Scientist: An arginine sits beside a hydrophobic patch, where helix meets sheet in our target, bacterial large ribosomal subunit protein uL18.

The target is: MALTKEERRLRIKRRIRKIVSGTAERPRLSVFRSNAQISVQLIDDEAGKTLLSVSSLSKEIAEKKGTKTEQAALVGAAVAEKAKAAGIEVVVFDRNGYLYHGRVKALADAARNGGLNF

The starting minibinder is: SDEEARAIAARRVRQILRAIDQGDARRALRIAENMLRYALRQDERYRHIARMFRRIVRQLRAYLAQ

Modelled complex:
């Protein structure tokens, strides 16, 4: 049975909304990496807002020293803690084009261990 | 800034959905294509945005081909 015009419009709108990744309930966990630092943001793409962020430049993380991979794990743990305090448990992981290994993997593993679901 | 890029993208999605509601899917496609072209000319701030709008363009083209 063929879809009505209204059903076709609803279907395409649902598909488009599914492409929009981050929402307030399920924000996008976006990783940014430079040679020296790593950071992460929780982004509500629907509203066009950053909900929270964590950087390896923060005092708490920079003071602990360690390898870049260890710092990435601290960033992941910290974002999970902040997200939990904000009532955020489920996210969409965005490795931002970086390969899933090394510092990016360490960050992701620590975030999962801290309670983020993705 | 990253925030400005995200706000632009969010506004364009709303415009696209509004055009679909008004029965003007060809206008929705033009908005999506224009945003994709703009995003592809930018830096890494627009990387996710370009990926998102490429997928939106594909969906709208398939919708209009039916």
């Amino acid at each position: 049975m063929a879809l009505t015009k209204e059903e076709r419009r609803l279907r395409i709108k649902r598909r488009i909304r599914k492409i929009v990744s981050g929402t307030a309930e399920r924000p996008r966990l976006s990783v940014f990496r430079s040679n020296a630092q790593i950071s992460v943001q929780l982004i509500d793409d629907e509203a066009g807002k950053t909900l929270l962020s964590v950087s390896s430049l923060s005092k708490e993380i920079a003071e602990k020293k360690g390898t870049k991979t260890e710092q990435a794990a601290l960033v992941g743990a910290a974002v999970a803690e902040k997200a939990k305090a904000a009532g955020i448990e489920v996210v969409v992981f965005d490795r931002n084009g970086y390969l899933y290994h090394g510092r990016v993997k360490a960050l992701a593993d620590a975030a999962r261990n801290g309670g983020l679901n993705f | 800034s990253d925030e400005e890029a995200r706000a632009i993208a969010a506004r364009r999605v709303r415009q696209i959905l509004r055009a679909i509601d008004q029965g003007d899917a060809r206008r929705a496609l033009r908005i999506a294509e224009n945003m994709l072209r703009y995003a592809l000319r930018q830096d890494e701030r627009y990387r996710h945005i370009a990926r998102m709008f490429r997928r939106i363009v594909r969906q709208l083209r398939a919708y209009l081909a039916q």

How do they meet?

Colleague: The binder's first and third helices cover target Ile12, Ile16, Ile19 and Val20, with that arginine, Arg28, nearby. All structures and binding effects here are computed, not measured. Each variant is built on and compared with the template, the best design so far.

Scientist: What does Arg11→Trp + Leu17→Ile do?

Colleague: Predicted affinity is lower. Binder position 11 has no stable contact either way, and Ile17 still meets target Lys13 and Ile16. The binder shifts and its Arg6 loses target Gln41 and Ile43, but the local contacts don't explain why.

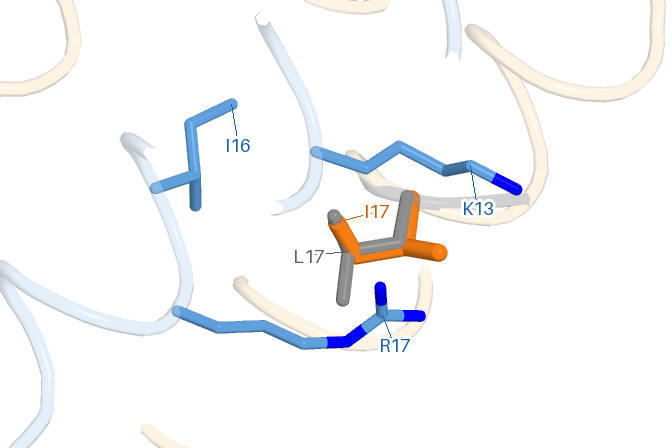
Leu17→Ile, old side chain gray and new orange, with target Lys13, Ile16 and Arg17 in blue. In every panel, a dashed line is a polar contact in that particular model; the text follows the consensus of the predictions, so the two can differ.

Scientist: And Gln59→Glu + Tyr63→His?

Colleague: That is predicted to be advantageous, and becomes the template. On the third helix, Glu59 adds a salt bridge to target Arg15, while His63 keeps tyrosine's contacts with target Arg8 and Ile12. The charge pair plausibly helps, though neither change is isolated.

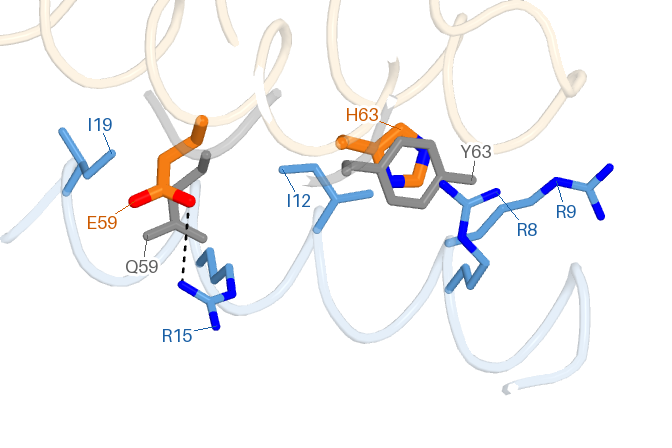
Gln59→Glu + Tyr63→His with target Arg8, Ile12 and Arg15.

Scientist: What about Ala10→Met + Leu60→Ala?

Colleague: It is a poorer predicted binder. Met10 finds no lasting partner, and the pose moves. Leu60 rests against target Ile12 and Ile16, whereas alanine only grazes Ile12, probably leaving the patch less covered.

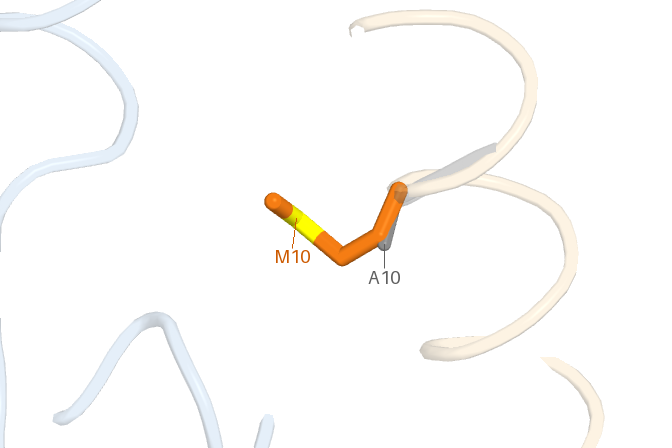
Ala10→Met, with no target residue near enough to draw.

Scientist: Asp2→Ser + Met52→Gln?

Colleague: Predicted affinity is much higher, and both changes join the template. Position 2 loses only a marginal contact. Gln52 gives up methionine's packing against target Ile19, keeps Val20 and hydrogen-bonds to Asp45, suggesting this edge of the patch suits a polar group.

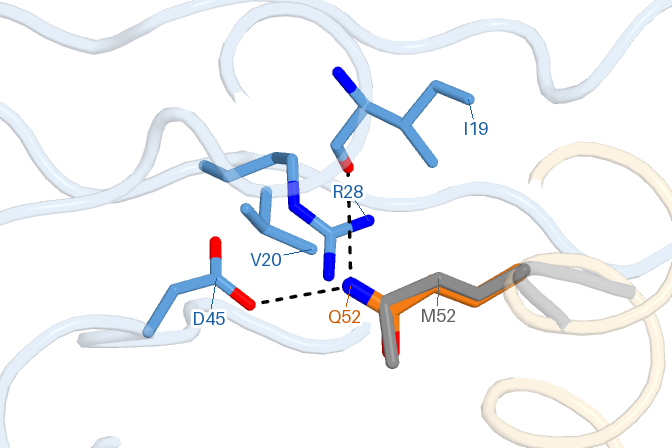
Met52→Gln with target Ile19, Val20, Arg28 and Asp45.

Scientist: How does Asp21→Asn + Gln52→Phe fare?

Colleague: It is predicted to be very damaging. On the first helix, Asn21 reduces a salt bridge with target Lys13 to a hydrogen bond. Phe52 touches target Ile19, Val20 and Arg28 but loses the bond to Asp45. Extra packing apparently cannot cover the polar losses.

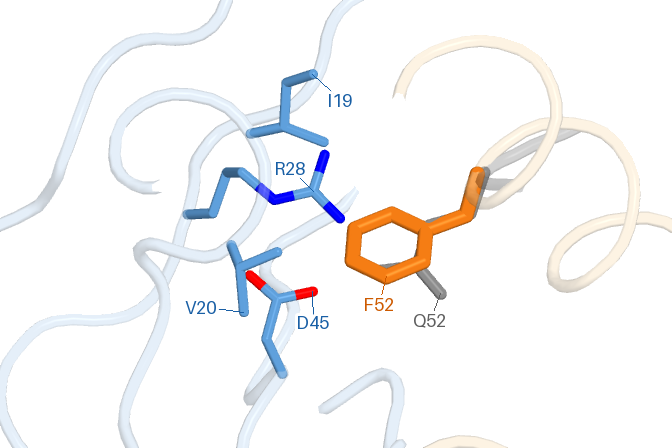
Gln52→Phe with target Ile19, Val20, Arg28 and Asp45.

Scientist: Ile20→Leu + Asp21→Arg?

Colleague: Predicted affinity is far lower. Leu20 keeps target Ile12 and Lys13 but loses Arg9. Arg21 forfeits the bridge to target Lys13 and brings positive charge toward a basic helix, which may repel it.

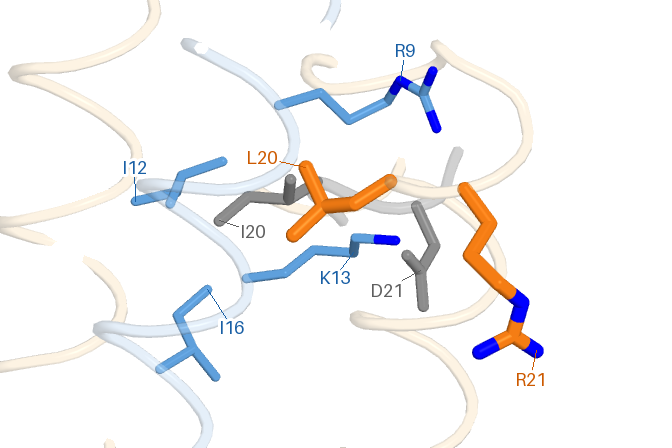
Ile20→Leu + Asp21→Arg with target Arg9, Ile12 and Lys13.

Scientist: And Arg51→Ala + Gln52→Phe?

Colleague: That gives a much poorer predicted binder. Arg51 reaches target Phe32 and Tyr98 and bonds to the Asn96 backbone; alanine merely lies against Asn96. Phe52 again loses the bond to target Asp45, so either change could be responsible.

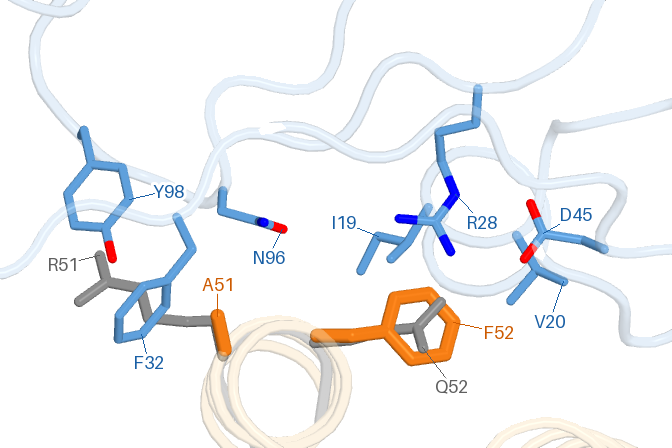
Arg51→Ala + Gln52→Phe with target Phe32, Asp45, Asn96 and Tyr98.

Scientist: What happens with Leu17→Phe + Glu59→Gly?

Colleague: The pair is predicted to be highly damaging. Phe17 keeps leucine's partners and adds target Arg17, but Gly59 loses the bridge to target Arg15, and the binder repositions. Glycine may also weaken the helix.

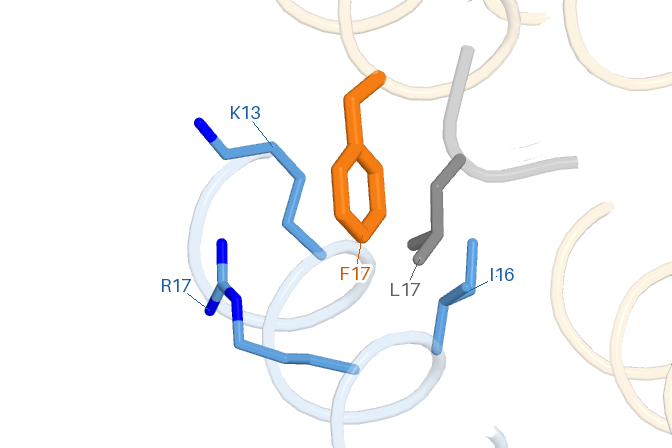
Leu17→Phe with target Lys13, Ile16 and Arg17.

Scientist: Asp21→Ala + Ile56→Arg?

Colleague: Predicted affinity is much lower. No reliable pose emerges, so the new contacts are unknown. In the template, Asp21 pairs with target Lys13 and Ile56 lies against target Ile19; removing the acid and charging a hydrophobic contact could both hurt.

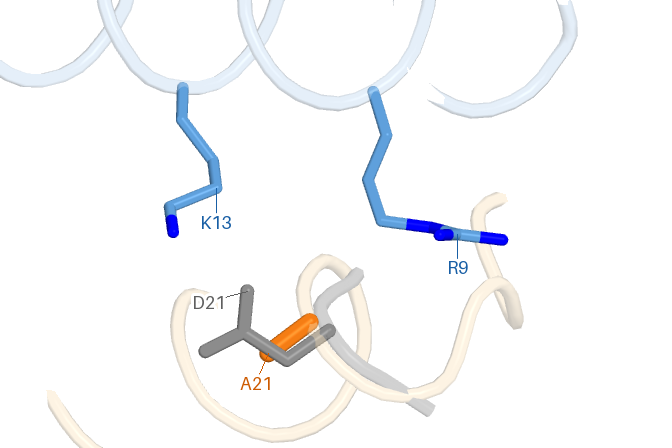
Asp21→Ala overlaid on the template's pose, with target Arg9 and Lys13.

Scientist: How about Arg55→His + Glu59→Tyr?

Colleague: It is a far poorer predicted binder. His55 still touches target Ile19 but loses arginine's bridge to Asp94 and hydrogen bond to Asn96. Tyr59 adds packing against target Ile12 but loses the Arg15 bridge. Rings seem poor substitutes for these charge pairs.

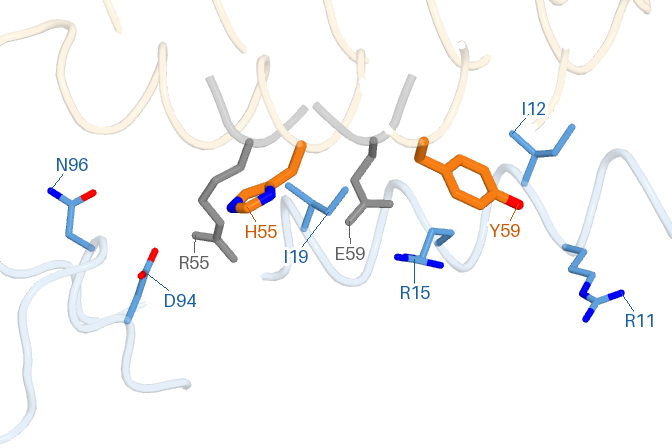
Arg55→His + Glu59→Tyr with target Arg15, Ile19, Asp94 and Asn96.

Scientist: Arg6→Glu + Ile20→Leu?

Colleague: This is predicted to be very damaging. Binder Arg6 sits near target Arg28, so reversing its charge looks attractive. Yet Glu6 finds no stable partner, abandoning target Ile43, Gly48 and Lys49 as the pose shifts. Leu20 again loses target Arg9 and may share the blame.

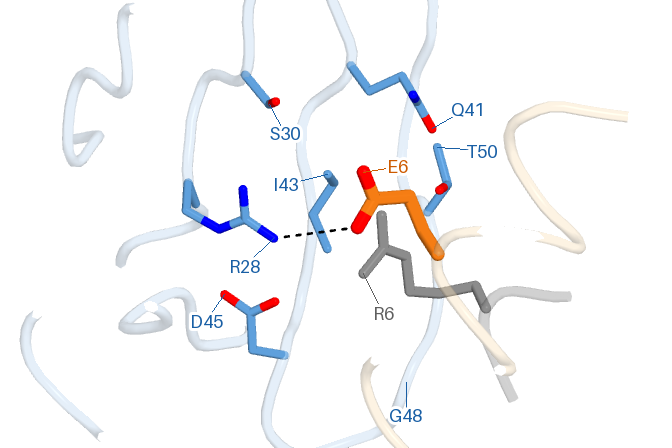
Arg6→Glu with target Arg28, Ile43 and Gly48.

Scientist: And Ala5→Pro + His48→Glu?

Colleague: Predicted affinity is higher, making this the template. Position 5 has no persistent contact before or after. Glu48 sheds several of histidine's contacts on the target's sheet, keeps a hydrogen bond to Ser30 and gains a salt bridge to Arg28, which may outweigh having target Asp94 nearby. Binder Arg6 also gains a bridge to target Asp45.

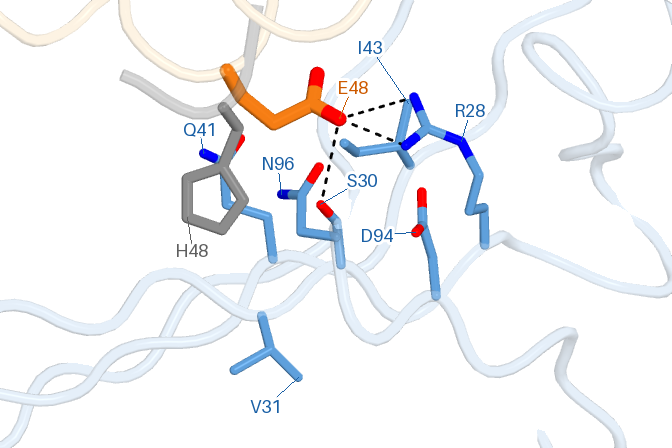
His48→Glu with target Arg28, Ser30, Ile43 and Asp94.

Scientist: What does Arg6→Lys + Asp21→Tyr do?

Colleague: It makes a much poorer predicted binder. Lys6 keeps the charge but holds neither arginine's packing nor its bridge to target Asp45. Tyr21 only brushes target Arg9 and Lys13, so that salt bridge goes too.

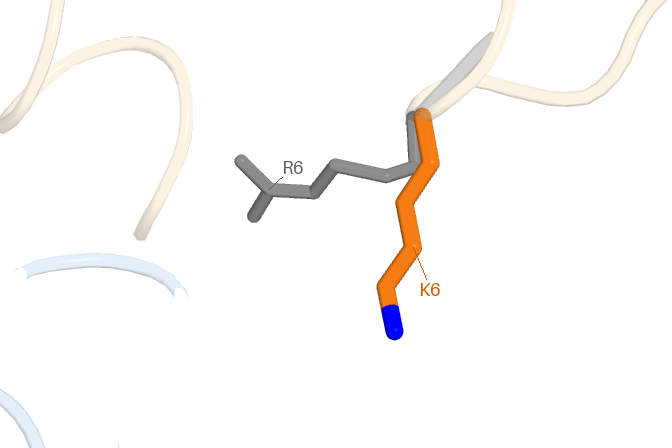
Arg6→Lys, with no target residue near enough to draw.

Scientist: Glu48→Tyr + His63→Glu?

Colleague: Predicted affinity is far lower. Glu63 trades histidine's contacts for bridges to target Arg8 and Arg11, but Tyr48 leaves target Arg28 and Ser30 for Thr23 in an altered pose. The new bridges apparently cannot offset losing the sheet contacts.

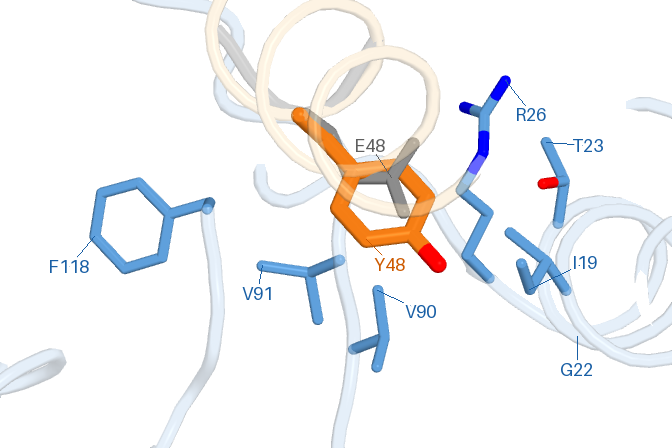
Glu48→Tyr with target Ile19, Thr23 and Arg26.

Scientist: What about Arg6→Trp + Val13→Tyr?

Colleague: Together they are predicted to be highly damaging. Trp6 keeps target Ile43 and Gly48 but cannot form the Asp45 bridge. Tyr13, like valine, meets target Val20. Binder Glu48 loses its bridge to target Arg28, perhaps because the added bulk disturbs the fit.

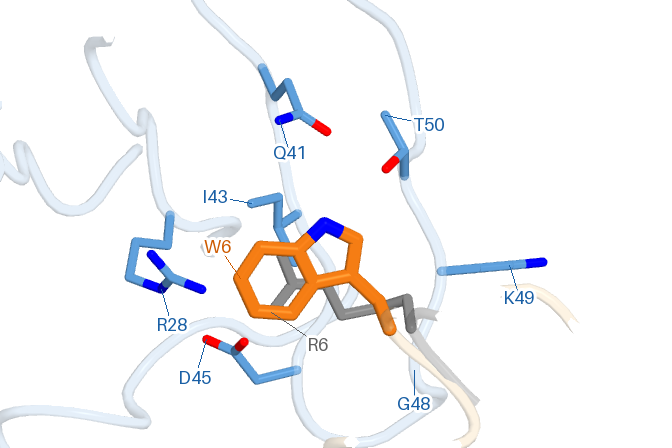
Arg6→Trp with target Ile43, Asp45 and Gly48.

Scientist: Asp21→Arg + Arg55→Ile?

Colleague: That is a far poorer predicted binder, with a pose too uncertain to read. The changes remove the charges that pair with target Lys13 and Asp94 in the template, a plausible cause.

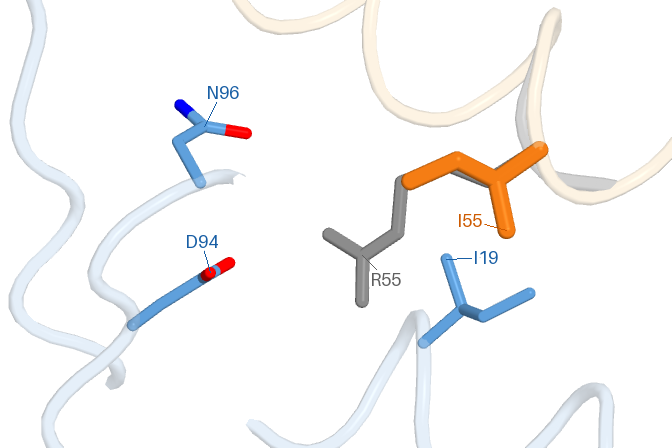
Arg55→Ile overlaid on the template's pose, with target Ile19, Asp94 and Asn96.

Scientist: And Arg55→Gln + Glu59→Leu?

Colleague: Predicted affinity is much lower. Gln55 still meets target Ile19, and Leu59 lies against target Arg15 and Ile19, but the bridges to Asp94 and Arg15 vanish and the binder shifts. Packing alone again seems insufficient.

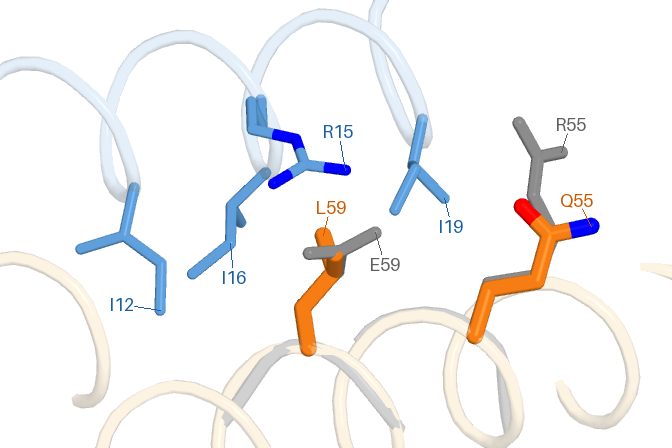
Arg55→Gln + Glu59→Leu with target Arg15 and Ile19.

Scientist: Which design is best overall?

Colleague: The template carrying Asp2→Ser + Ala5→Pro + His48→Glu + Met52→Gln + Gln59→Glu + Tyr63→His. It is a far better predicted binder than the start, with a confidently modelled interface.

Its sequence is: SSEEPRAIAARRVRQILRAIDQGDARRALRIAENMLRYALRQDERYREIARQFRRIVRELRAHLAQ

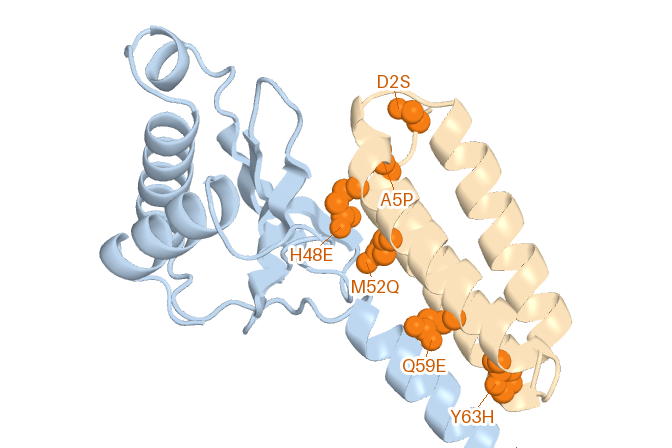
The final complex, target pale blue and binder pale orange, with changed side chains as orange spheres.

Scientist: So what does this target want from a binder?

Colleague: The predictions favor a hydrophobic center ringed by matched polar groups, though paired changes leave each position's share uncertain. Aliphatic binder residues Val13, Leu17, Ile20, Ile56 and Leu60 cover the patch. Acids at binder positions 21, 48 and 59 pair with target Lys13, Arg28 and Arg15, respectively. Binder Arg6 and Gln52 engage target Asp45, binder Arg55 bridges to target Asp94, and binder Arg51 reaches target Tyr98.

They disfavor shrinking or charging the hydrophobic center, trading salt bridges and hydrogen bonds for bulk, and reversing a charge merely because a like charge lies nearby.